# Mutating a minibinder against an aphid TOG domain

The starting design is a helical minibinder of 90 residues. Its target is a TOG domain-containing protein from Aphidomorpha, possibly just one domain of it. Nothing here was measured: structures and outcomes alike come from computational prediction.

Target sequence: MDTIIGCVTDLLPEKEPLDNPKEVIKSIQIRLKNTNSEEHIRAISDAIQVARHHPKLLKLHMNSINRKIVQLLNGQRIFDVRLACQSAGELFRTMRCTDRPLFDNIVTGLMNRTADKNQNIRIDANWALDKMVISIPPLYSIKSIANCSQHKNPAVKIAQLRLMHCVTVIADPMKILTGIAGLKKARQLILKSCVATIEDANAEIRFLSKKLMQLLKSTCYESFCSSLVQDISWDELKIAGKNLDMEDLAADILKKNIK

Starting binder: MSKIEKKIKKLAEKLIKQGKKLHFFFVSLKFTEEFIRAFLEDPDEAHNSEGNLIKYIFKNIEKMDPEDRLTTAWLILRLDDFIELRKKFK

This is the structural model for those sequences.
Amino acid sequence: MDTIIGCVTDLLPEKEPLDNPKEVIKSIQIRLKNTNSEEHIRAISDAIQVARHHPKLLKLHMNSINRKIVQLLNGQRIFDVRLACQSAGELFRTMRCTDRPLFDNIVTGLMNRTADKNQNIRIDANWALDKMVISIPPLYSIKSIANCSQHKNPAVKIAQLRLMHCVTVIADPMKILTGIAGLKKARQLILKSCVATIEDANAEIRFLSKKLMQLLKSTCYESFCSSLVQDISWDELKIAGKNLDMEDLAADILKKNIK
Amino acid sequence: MSKIEKKIKKLAEKLIKQGKKLHFFFVSLKFTEEFIRAFLEDPDEAHNSEGNLIKYIFKNIEKMDPEDRLTTAWLILRLDDFIELRKKFK
Repeated sequence: MDTIIGCVTDLLPEKEPLDNPKEVIKSIQIRLKNTNSEEHIRAISDAIQVARHHPKLLKLHMNSINRKIVQLLNGQRIFDVRLACQSAGELFRTMRCTDRPLFDNIVTGLMNRTADKNQNIRIDANWALDKMVISIPPLYSIKSIANCSQHKNPAVKIAQLRLMHCVTVIADPMKILTGIAGLKKARQLILKSCVATIEDANAEIRFLSKKLMQLLKSTCYESFCSSLVQDISWDELKIAGKNLDMEDLAADILKKNIK
Repeated sequence: MSKIEKKIKKLAEKLIKQGKKLHFFFVSLKFTEEFIRAFLEDPDEAHNSEGNLIKYIFKNIEKMDPEDRLTTAWLILRLDDFIELRKKFK
């Protein structure tokens, strides 16, 4: 896996707070549009320092910053893509902006970069997505992750299943299963993703799908069975039972008259 | 230091050499000592390791910040690796 707990933003090192943060951000929008790469790198670095130390001052500039991040994520220069990944992760942590469509565009850009040829980009993209799932409300995260379900590259499917597993634990597996606090749609998306991938040709995809289903089953068997009946078709339930080595699952569902 | 604690330390040092993710199994997870003691003392190790982690999650989830919950999710995904390593040291 290209995940590292404790990965630091090596392109965005911690520094002392800026002396004049209000002055620094006055022209941030113009500085971000500058075609000189050293200038837009400094502008991003300054924005991150303001986010770390003075987040309220940055709030009105977030759309401009996020547009630049999307632009860099879709670009070709390794340094720019890495900087965008690290910036996105730090901004998820510090600013927690969920404004659409830019939020979804950033997540899509990061998910695509989990399949990048460059290992450092894959690591930075996965780190940024880890910061998303710990900082952003679960439903926003799951919906945005699920938008990438049609990606052909196995690495993106691996990242999707891994991140859904992380969100499930972060949001509390019991809350996901019962759909409490508006999490029913998140549960539906998770269960559909698992059933769609549990017989995937790729062994790691099958493993992650099975582990997520096993986590939900181990959390509360009765709620798990009820959720399967509510959210997936009988054909999909048959696939789930077969792949979870659960002849008892089908019998228990029939005996308990679960719709 | 007990025999069990010495085994845990030796396993942790070996896991650290294999990657940073396993390193945080000891350092980042305050619940890890309780989990490891339950995990090592349970006579049905293969079936109870995941069950013991789930019980720990239910018992402690409200006390965990999101970073600790992310680390817990990572531990669940790597649990089979820890079970395999434990077999090597028995």

Helix 4 of the binder does most of the gripping. Its Leu70, Ala73, Ile76 and Leu77 lie along the target helix bearing His165, Cys166 and Val169, and its Glu67 pairs with target Lys131. From helix 3, Ile54 and Phe58 rest on target Leu215 and Thr219, while Glu50 forms a salt bridge with target Lys211. This design is the initial running best.

## Phe58→His and Glu67→Ala

Under Phe58→His and Glu67→Ala, predicted affinity goes down. Histidine puts a more polar ring where phenylalanine met target Thr219, and alanine cannot pair with target Lys131. Either could matter, but the mutant has no reliable pose to inspect.

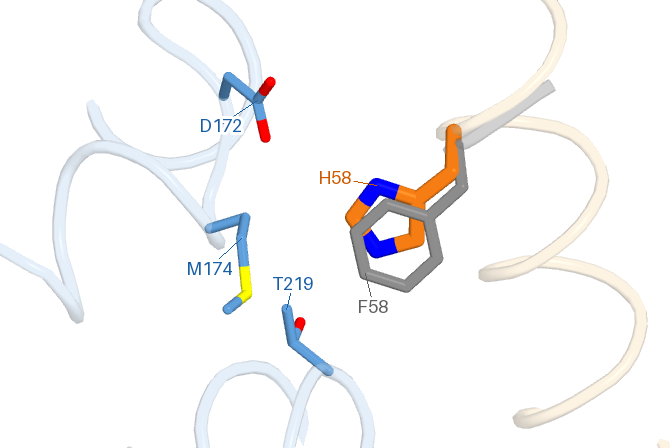
Phe58→His near target Asp172, Met174 and Thr219, with the old side chain gray, the new one orange and target residues blue. Only one of the repeated predictions is pictured each time, with dashes for its possible hydrogen bonds; the text goes by what most predictions agree on, which may be fewer bonds.

## Ile61→Ala and Ala73→Leu

With Ile61→Ala and Ala73→Leu, the complex is predicted to be much looser than with the running best. Ile61 only grazes target Val169, whereas Ala73 sits against both Cys166 and Val169. Leucine may be too big there, though the uncertain placement leaves this an inference.

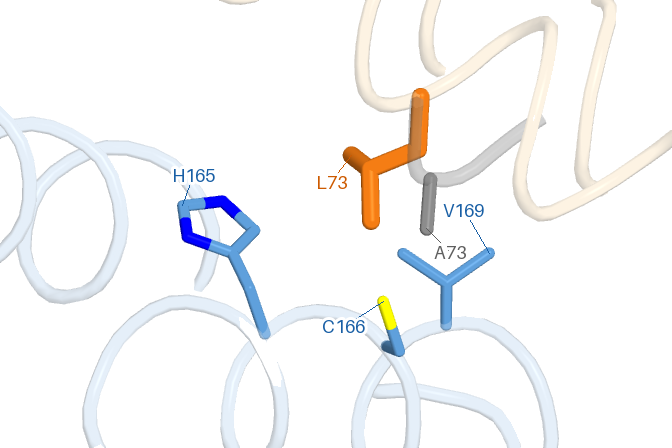
Ala73→Leu beside target His165, Cys166 and Val169.

## Lys21→His and Arg69→Trp

The model suggests that Lys21→His with Arg69→Trp greatly loosens binding. Lys21 merely brushes the target's N-terminus, while Arg69 lies against target Ile170. Tryptophan replaces that flexible, charged chain with a broad, rigid ring, and no convincing pose emerges.

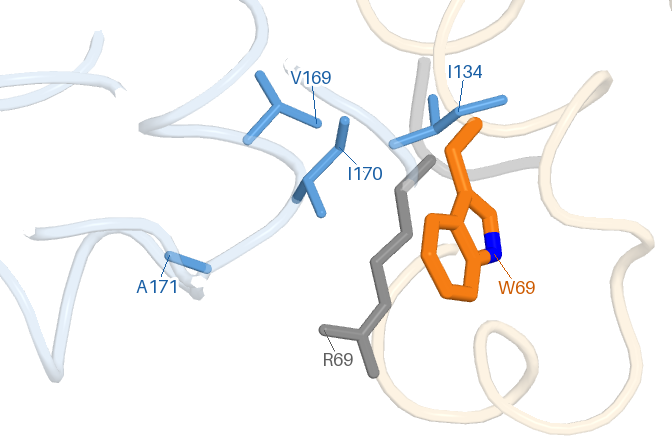
Arg69→Trp near target Ile134, Val169, Ile170 and Ala171.

## Ile61→Val and Arg69→Asp

With Ile61→Val and Arg69→Asp, the binder is expected to hold the target far less avidly. Valine trims a marginal contact. Aspartate reverses the charge and removes most of the carbon chain that could cover target Ile170. The docking is again unresolved.

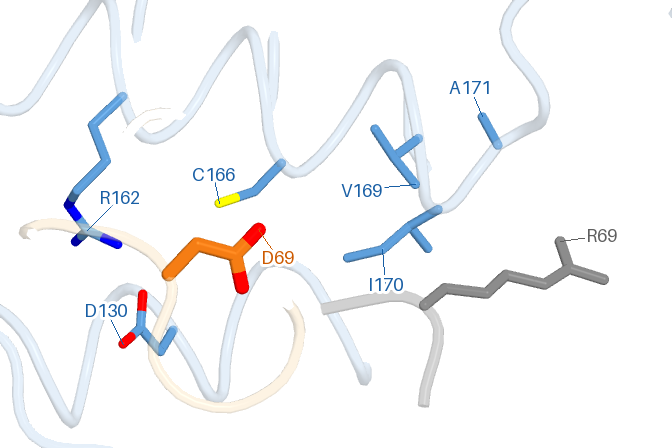
Arg69→Asp overlaid on the earlier pose, with target Asp130, Arg162, Cys166, Val169, Ile170 and Ala171.

## Trp74→Ile and Leu77→Ile

Under Trp74→Ile and Leu77→Ile, computed affinity drops sharply. In the running best, Trp74 touches target Ile5, and Leu77 meets target His165, Leu208 and Lys211. The mutations keep both sites hydrophobic but change their shapes. With no dependable pose, neither can be singled out.

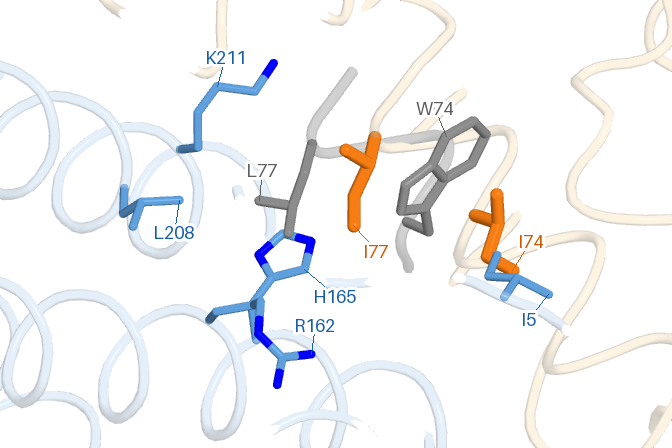
Leu77→Ile and Trp74→Ile overlaid on the earlier pose, with target Ile5, Arg162, His165, Leu208 and Lys211.

## Lys20→Tyr and Arg69→Ala

The complex bearing Lys20→Tyr and Arg69→Ala is expected to be far weaker, and its arrangement is uncertain. Lys20 has no lasting target contact, so suspicion falls on losing Arg69's reach to target Ile170. Tryptophan, aspartate and alanine here have each accompanied a large decline, though always with another mutation.

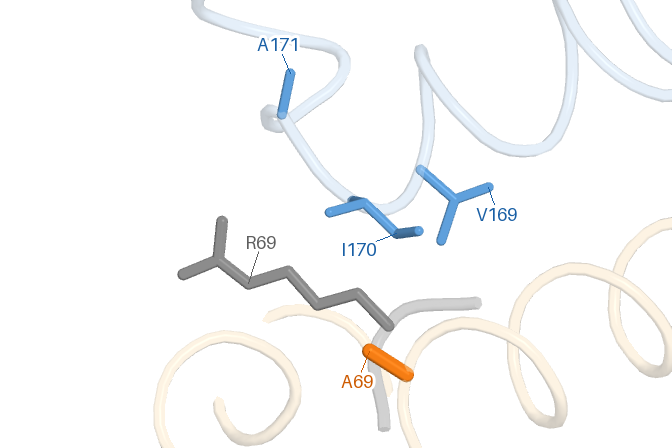
Arg69→Ala beside target Val169, Ile170 and Ala171.

## Phe58→Tyr and Ala73→Leu

Modeling suggests that Phe58→Tyr with Ala73→Leu loosens binding severely, leaving no trustworthy pose. Tyrosine adds a hydroxyl to the ring touching target Thr219. Leu73 has now fared badly with two different partners, which supports the idea of crowding against target Cys166 and Val169.

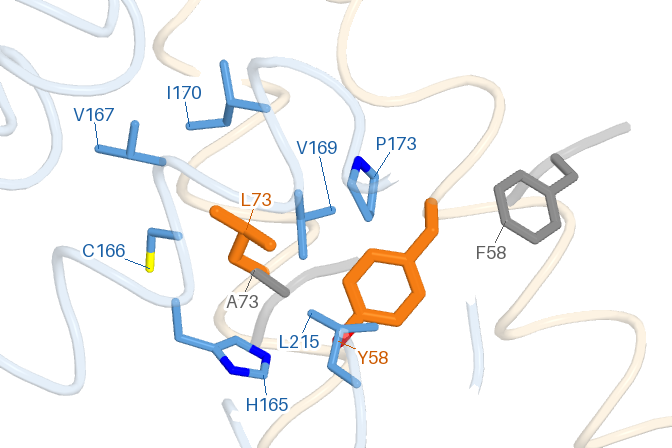
Phe58→Tyr and Ala73→Leu overlaid on the earlier pose, with target residues including His165, Cys166, Val169, Pro173 and Leu215.

## Lys21→Gln and Ile61→Phe

With Lys21→Gln and Ile61→Phe, the binder is predicted to bind less avidly than the running best. Glutamine removes a charge near the target's N-terminus, and phenylalanine adds bulk near target Val169. Both original contacts are faint and the new pose is unclear, so the cause stays open.

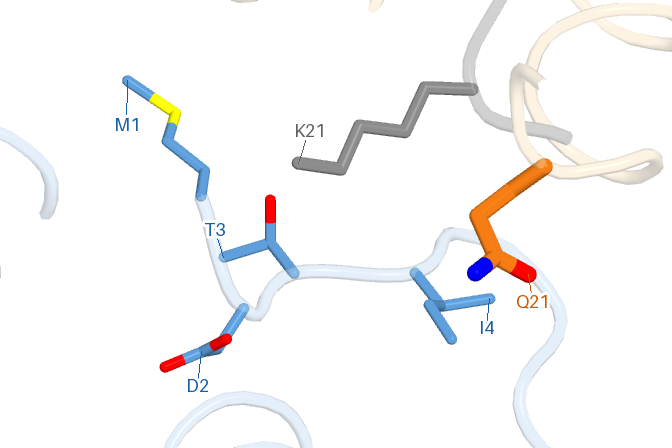
Lys21→Gln overlaid on the earlier pose, near target Met1, Asp2, Thr3 and Ile4.

## Lys6→Arg and Ile61→Ala

Under Lys6→Arg and Ile61→Ala, predicted affinity falls, and the binder cannot be placed with confidence. Lys6 makes no steady contact and Ile61 hardly any, so the interface offers little explanation. The decline is milder than when Ala61 came with Leu73, again casting suspicion on that leucine.

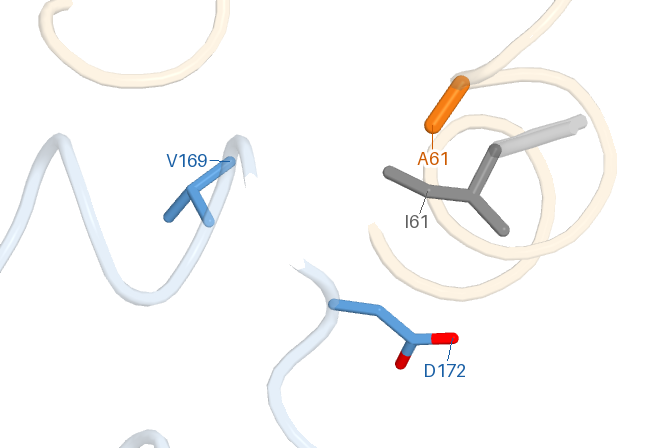
Ile61→Ala near target Val169 and Asp172.

## Gly51→Asp and Arg69→Lys

With Gly51→Asp and Arg69→Lys, the complex is predicted to be tighter. Lysine keeps arginine's contact with target Ile170, suggesting that a long, flexible, positive side chain suits this spot. Position 51 has no steady contact before or after, although replacing glycine could stabilize helix 3.

The pose shifts, bringing binder Phe58 onto target Val169. The credit cannot be divided, and both mutations carry forward as the new running best.

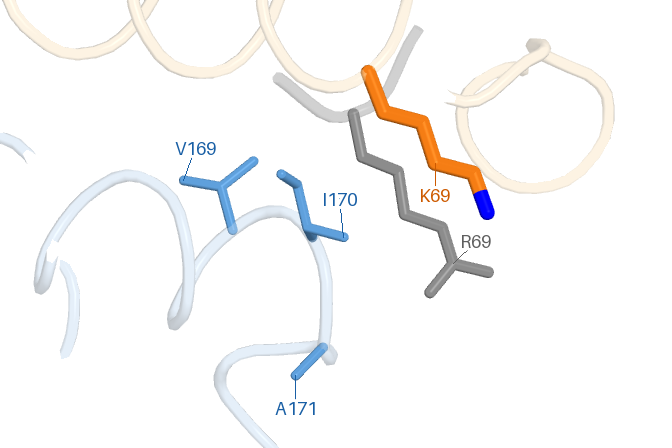
Arg69→Lys beside target Val169, Ile170 and Ala171.

## His23→Gly and Leu77→Ile

The modeled complex suggests that His23→Gly with Leu77→Ile tightens binding greatly. His23, in the loop after helix 1, had no stable contact, but the Gly23 backbone hydrogen-bonds to target Arg162. Glycine's flexibility may let the loop settle closer. Ile77 keeps target His165 and Lys211 while trading Leu208 for Phe207.

As the binder shifts, its Leu22 gains target Glu204 and Leu208, and its Phe24 meets Arg162. It gives up the Glu50 salt bridge, along with its Ile4 contact to target Ile4 and its Arg78 contact to Phe207. Ile77 also appeared in a much poorer mutant, so its value may depend on context. Both mutations join the running best.

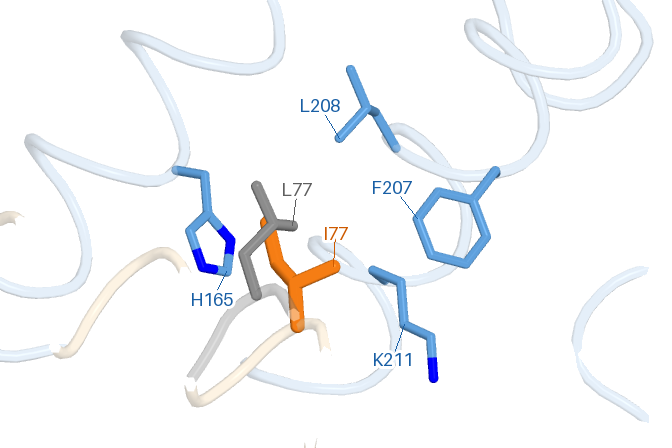
Leu77→Ile among target His165, Phe207, Leu208 and Lys211.

## Leu22→Ile and Phe26→Leu

With Leu22→Ile and Phe26→Leu, the binder is expected to bind far less avidly. Leu22 nestled among target Ile158, Glu204, Phe207 and Leu208, and Phe26 against target Val8, Ile123 and Trp127. Neither replacement keeps a steady contact.

The pose moves, and binder Gly23 and Phe24 lose their hold too. Regaining the Glu50 salt bridge does not compensate. This stretch apparently needs particular shapes as well as hydrophobicity.

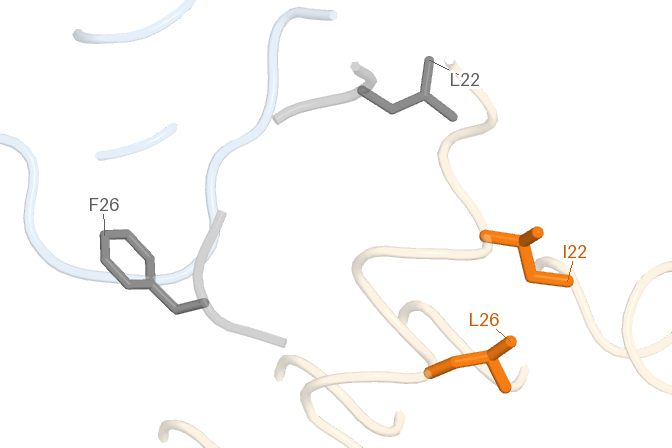
Phe26→Leu and Leu22→Ile, with the old binder overlaid on the new pose and no target residue close enough to draw.

## Lys20→Gln and Leu70→Arg

Under Lys20→Gln and Leu70→Arg, predicted affinity holds steady. Position 20 stays out of contact. Arg70 keeps leucine's packing on target Asp130, Ile134 and Cys166, swaps Ile170 for Val133, and forms a salt bridge with Asp130.

It also approaches the like-charged target Arg162, and binder Ala73 loses a backbone hydrogen bond to target His165. Gains and costs plausibly cancel, and the running best stands.

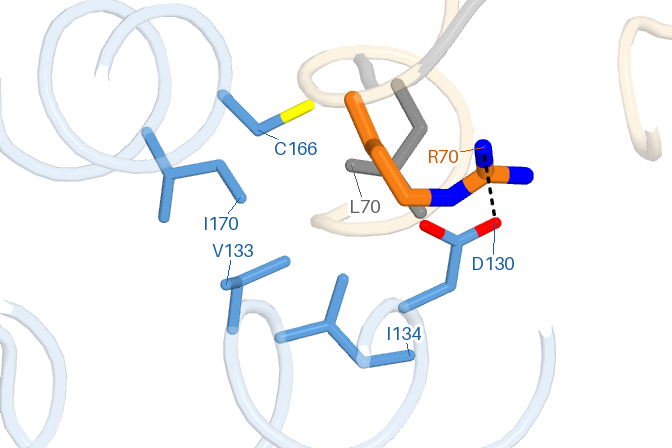
Leu70→Arg, from the Gln20 mutant, among target Asp130, Val133, Ile134, Cys166 and Ile170.

## Leu29→Arg and Leu70→Arg

The complex bearing Leu29→Arg and Leu70→Arg is expected to be about as tight as with the running best. Leu29 had no steady contact, and Arg29 only skims target Asp2. Arg70 again sits between attraction to target Asp130 and repulsion from Arg162.

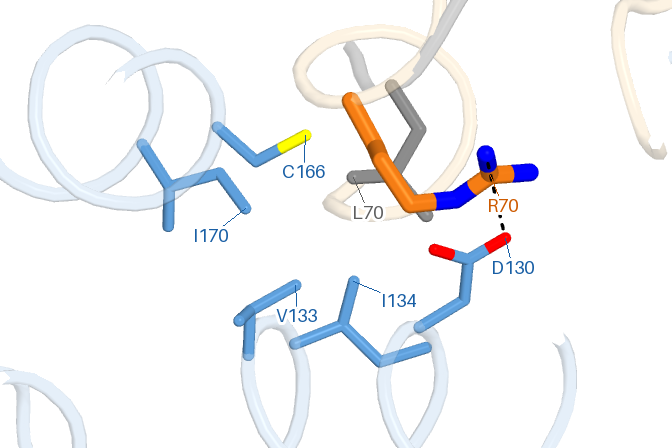
Leu70→Arg, from the Arg29 mutant, with target Asp130, Val133, Ile134, Cys166 and Ile170.

## Phe25→Tyr and Leu70→Arg

The model suggests that Phe25→Tyr with Leu70→Arg leaves binding about unchanged. Tyrosine retains phenylalanine's packing on target Ile123 and Asn126 but loses Arg122, while Arg70 behaves as before. The added hydroxyl seems tolerated, without evident benefit.

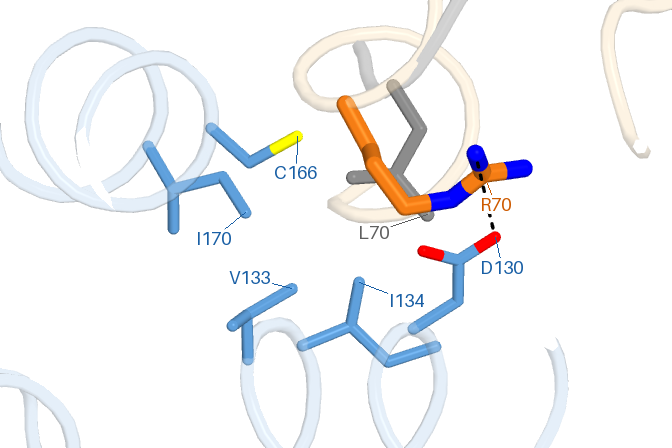
Leu70→Arg, from the Tyr25 mutant, beside target Asp130, Val133, Ile134, Cys166 and Ile170.

## Lys17→Arg and Leu70→Arg

With Lys17→Arg and Leu70→Arg, the binder is predicted to bind much as before. Neither residue at position 17 holds onto the target. Arg70 repeats its trade, gaining the bridge to target Asp130 while binder Ala73 loses its hydrogen bond. None of the Arg70 mutants is carried forward.

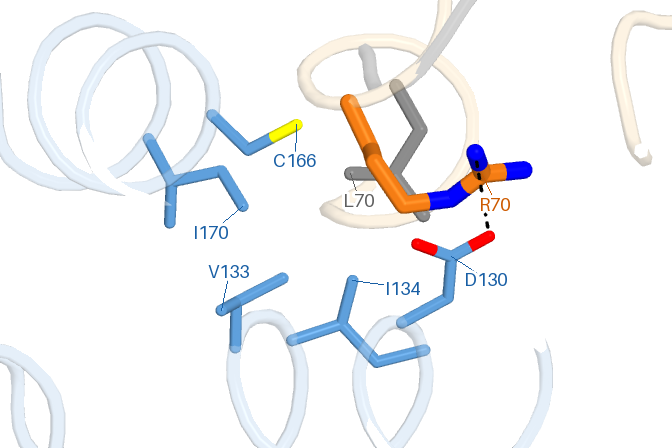
Leu70→Arg, from the Arg17 mutant, near target Asp130, Val133, Ile134, Cys166 and Ile170.

## What this target wants

The best design overall combines His23→Gly, Gly51→Asp, Arg69→Lys and Leu77→Ile. It is predicted to bind far better than the start, with a confidently modeled interface.

Final binder: MSKIEKKIKKLAEKLIKQGKKLGFFFVSLKFTEEFIRAFLEDPDEAHNSEDNLIKYIFKNIEKMDPEDKLTTAWLIIRLDDFIELRKKFK

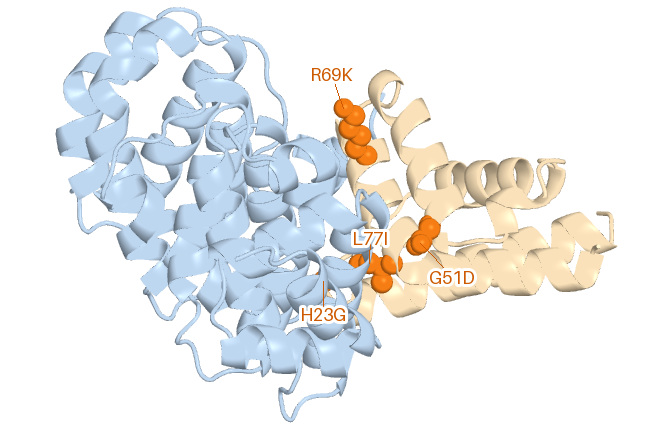
The whole final complex, with the target pale blue, the binder pale orange and side chains that differ from the start as orange spheres.

The predictions favor a binder that adds a loop grip to its helical one. Leu22 packs by target Phe207 and Leu208, Gly23 offers its backbone to Arg162, and aromatic rings at binder positions 24 to 26 cover target Cys166, Ile123 and Trp127.

On helix 4, they favor small Ala73 against target Cys166 and Val169, long, positive Lys69 over Ile170, and hydrophobic Ile76 and Ile77 by Val169 and Phe207, respectively. Binder position 70 accepts leucine or arginine, and Glu67 keeps its bridge to target Lys131. On helix 3, hydrophobic Ile54 and Phe58 cover target Leu215, and Asp51 now hydrogen-bonds to target Ser218.

Because mutations came in pairs, the warnings are inferences. The predictions argue against bulk at binder position 73, against short, acidic or aromatic residues at 69, and against reshaping Leu22 and Phe26 together, even with similar hydrophobic side chains.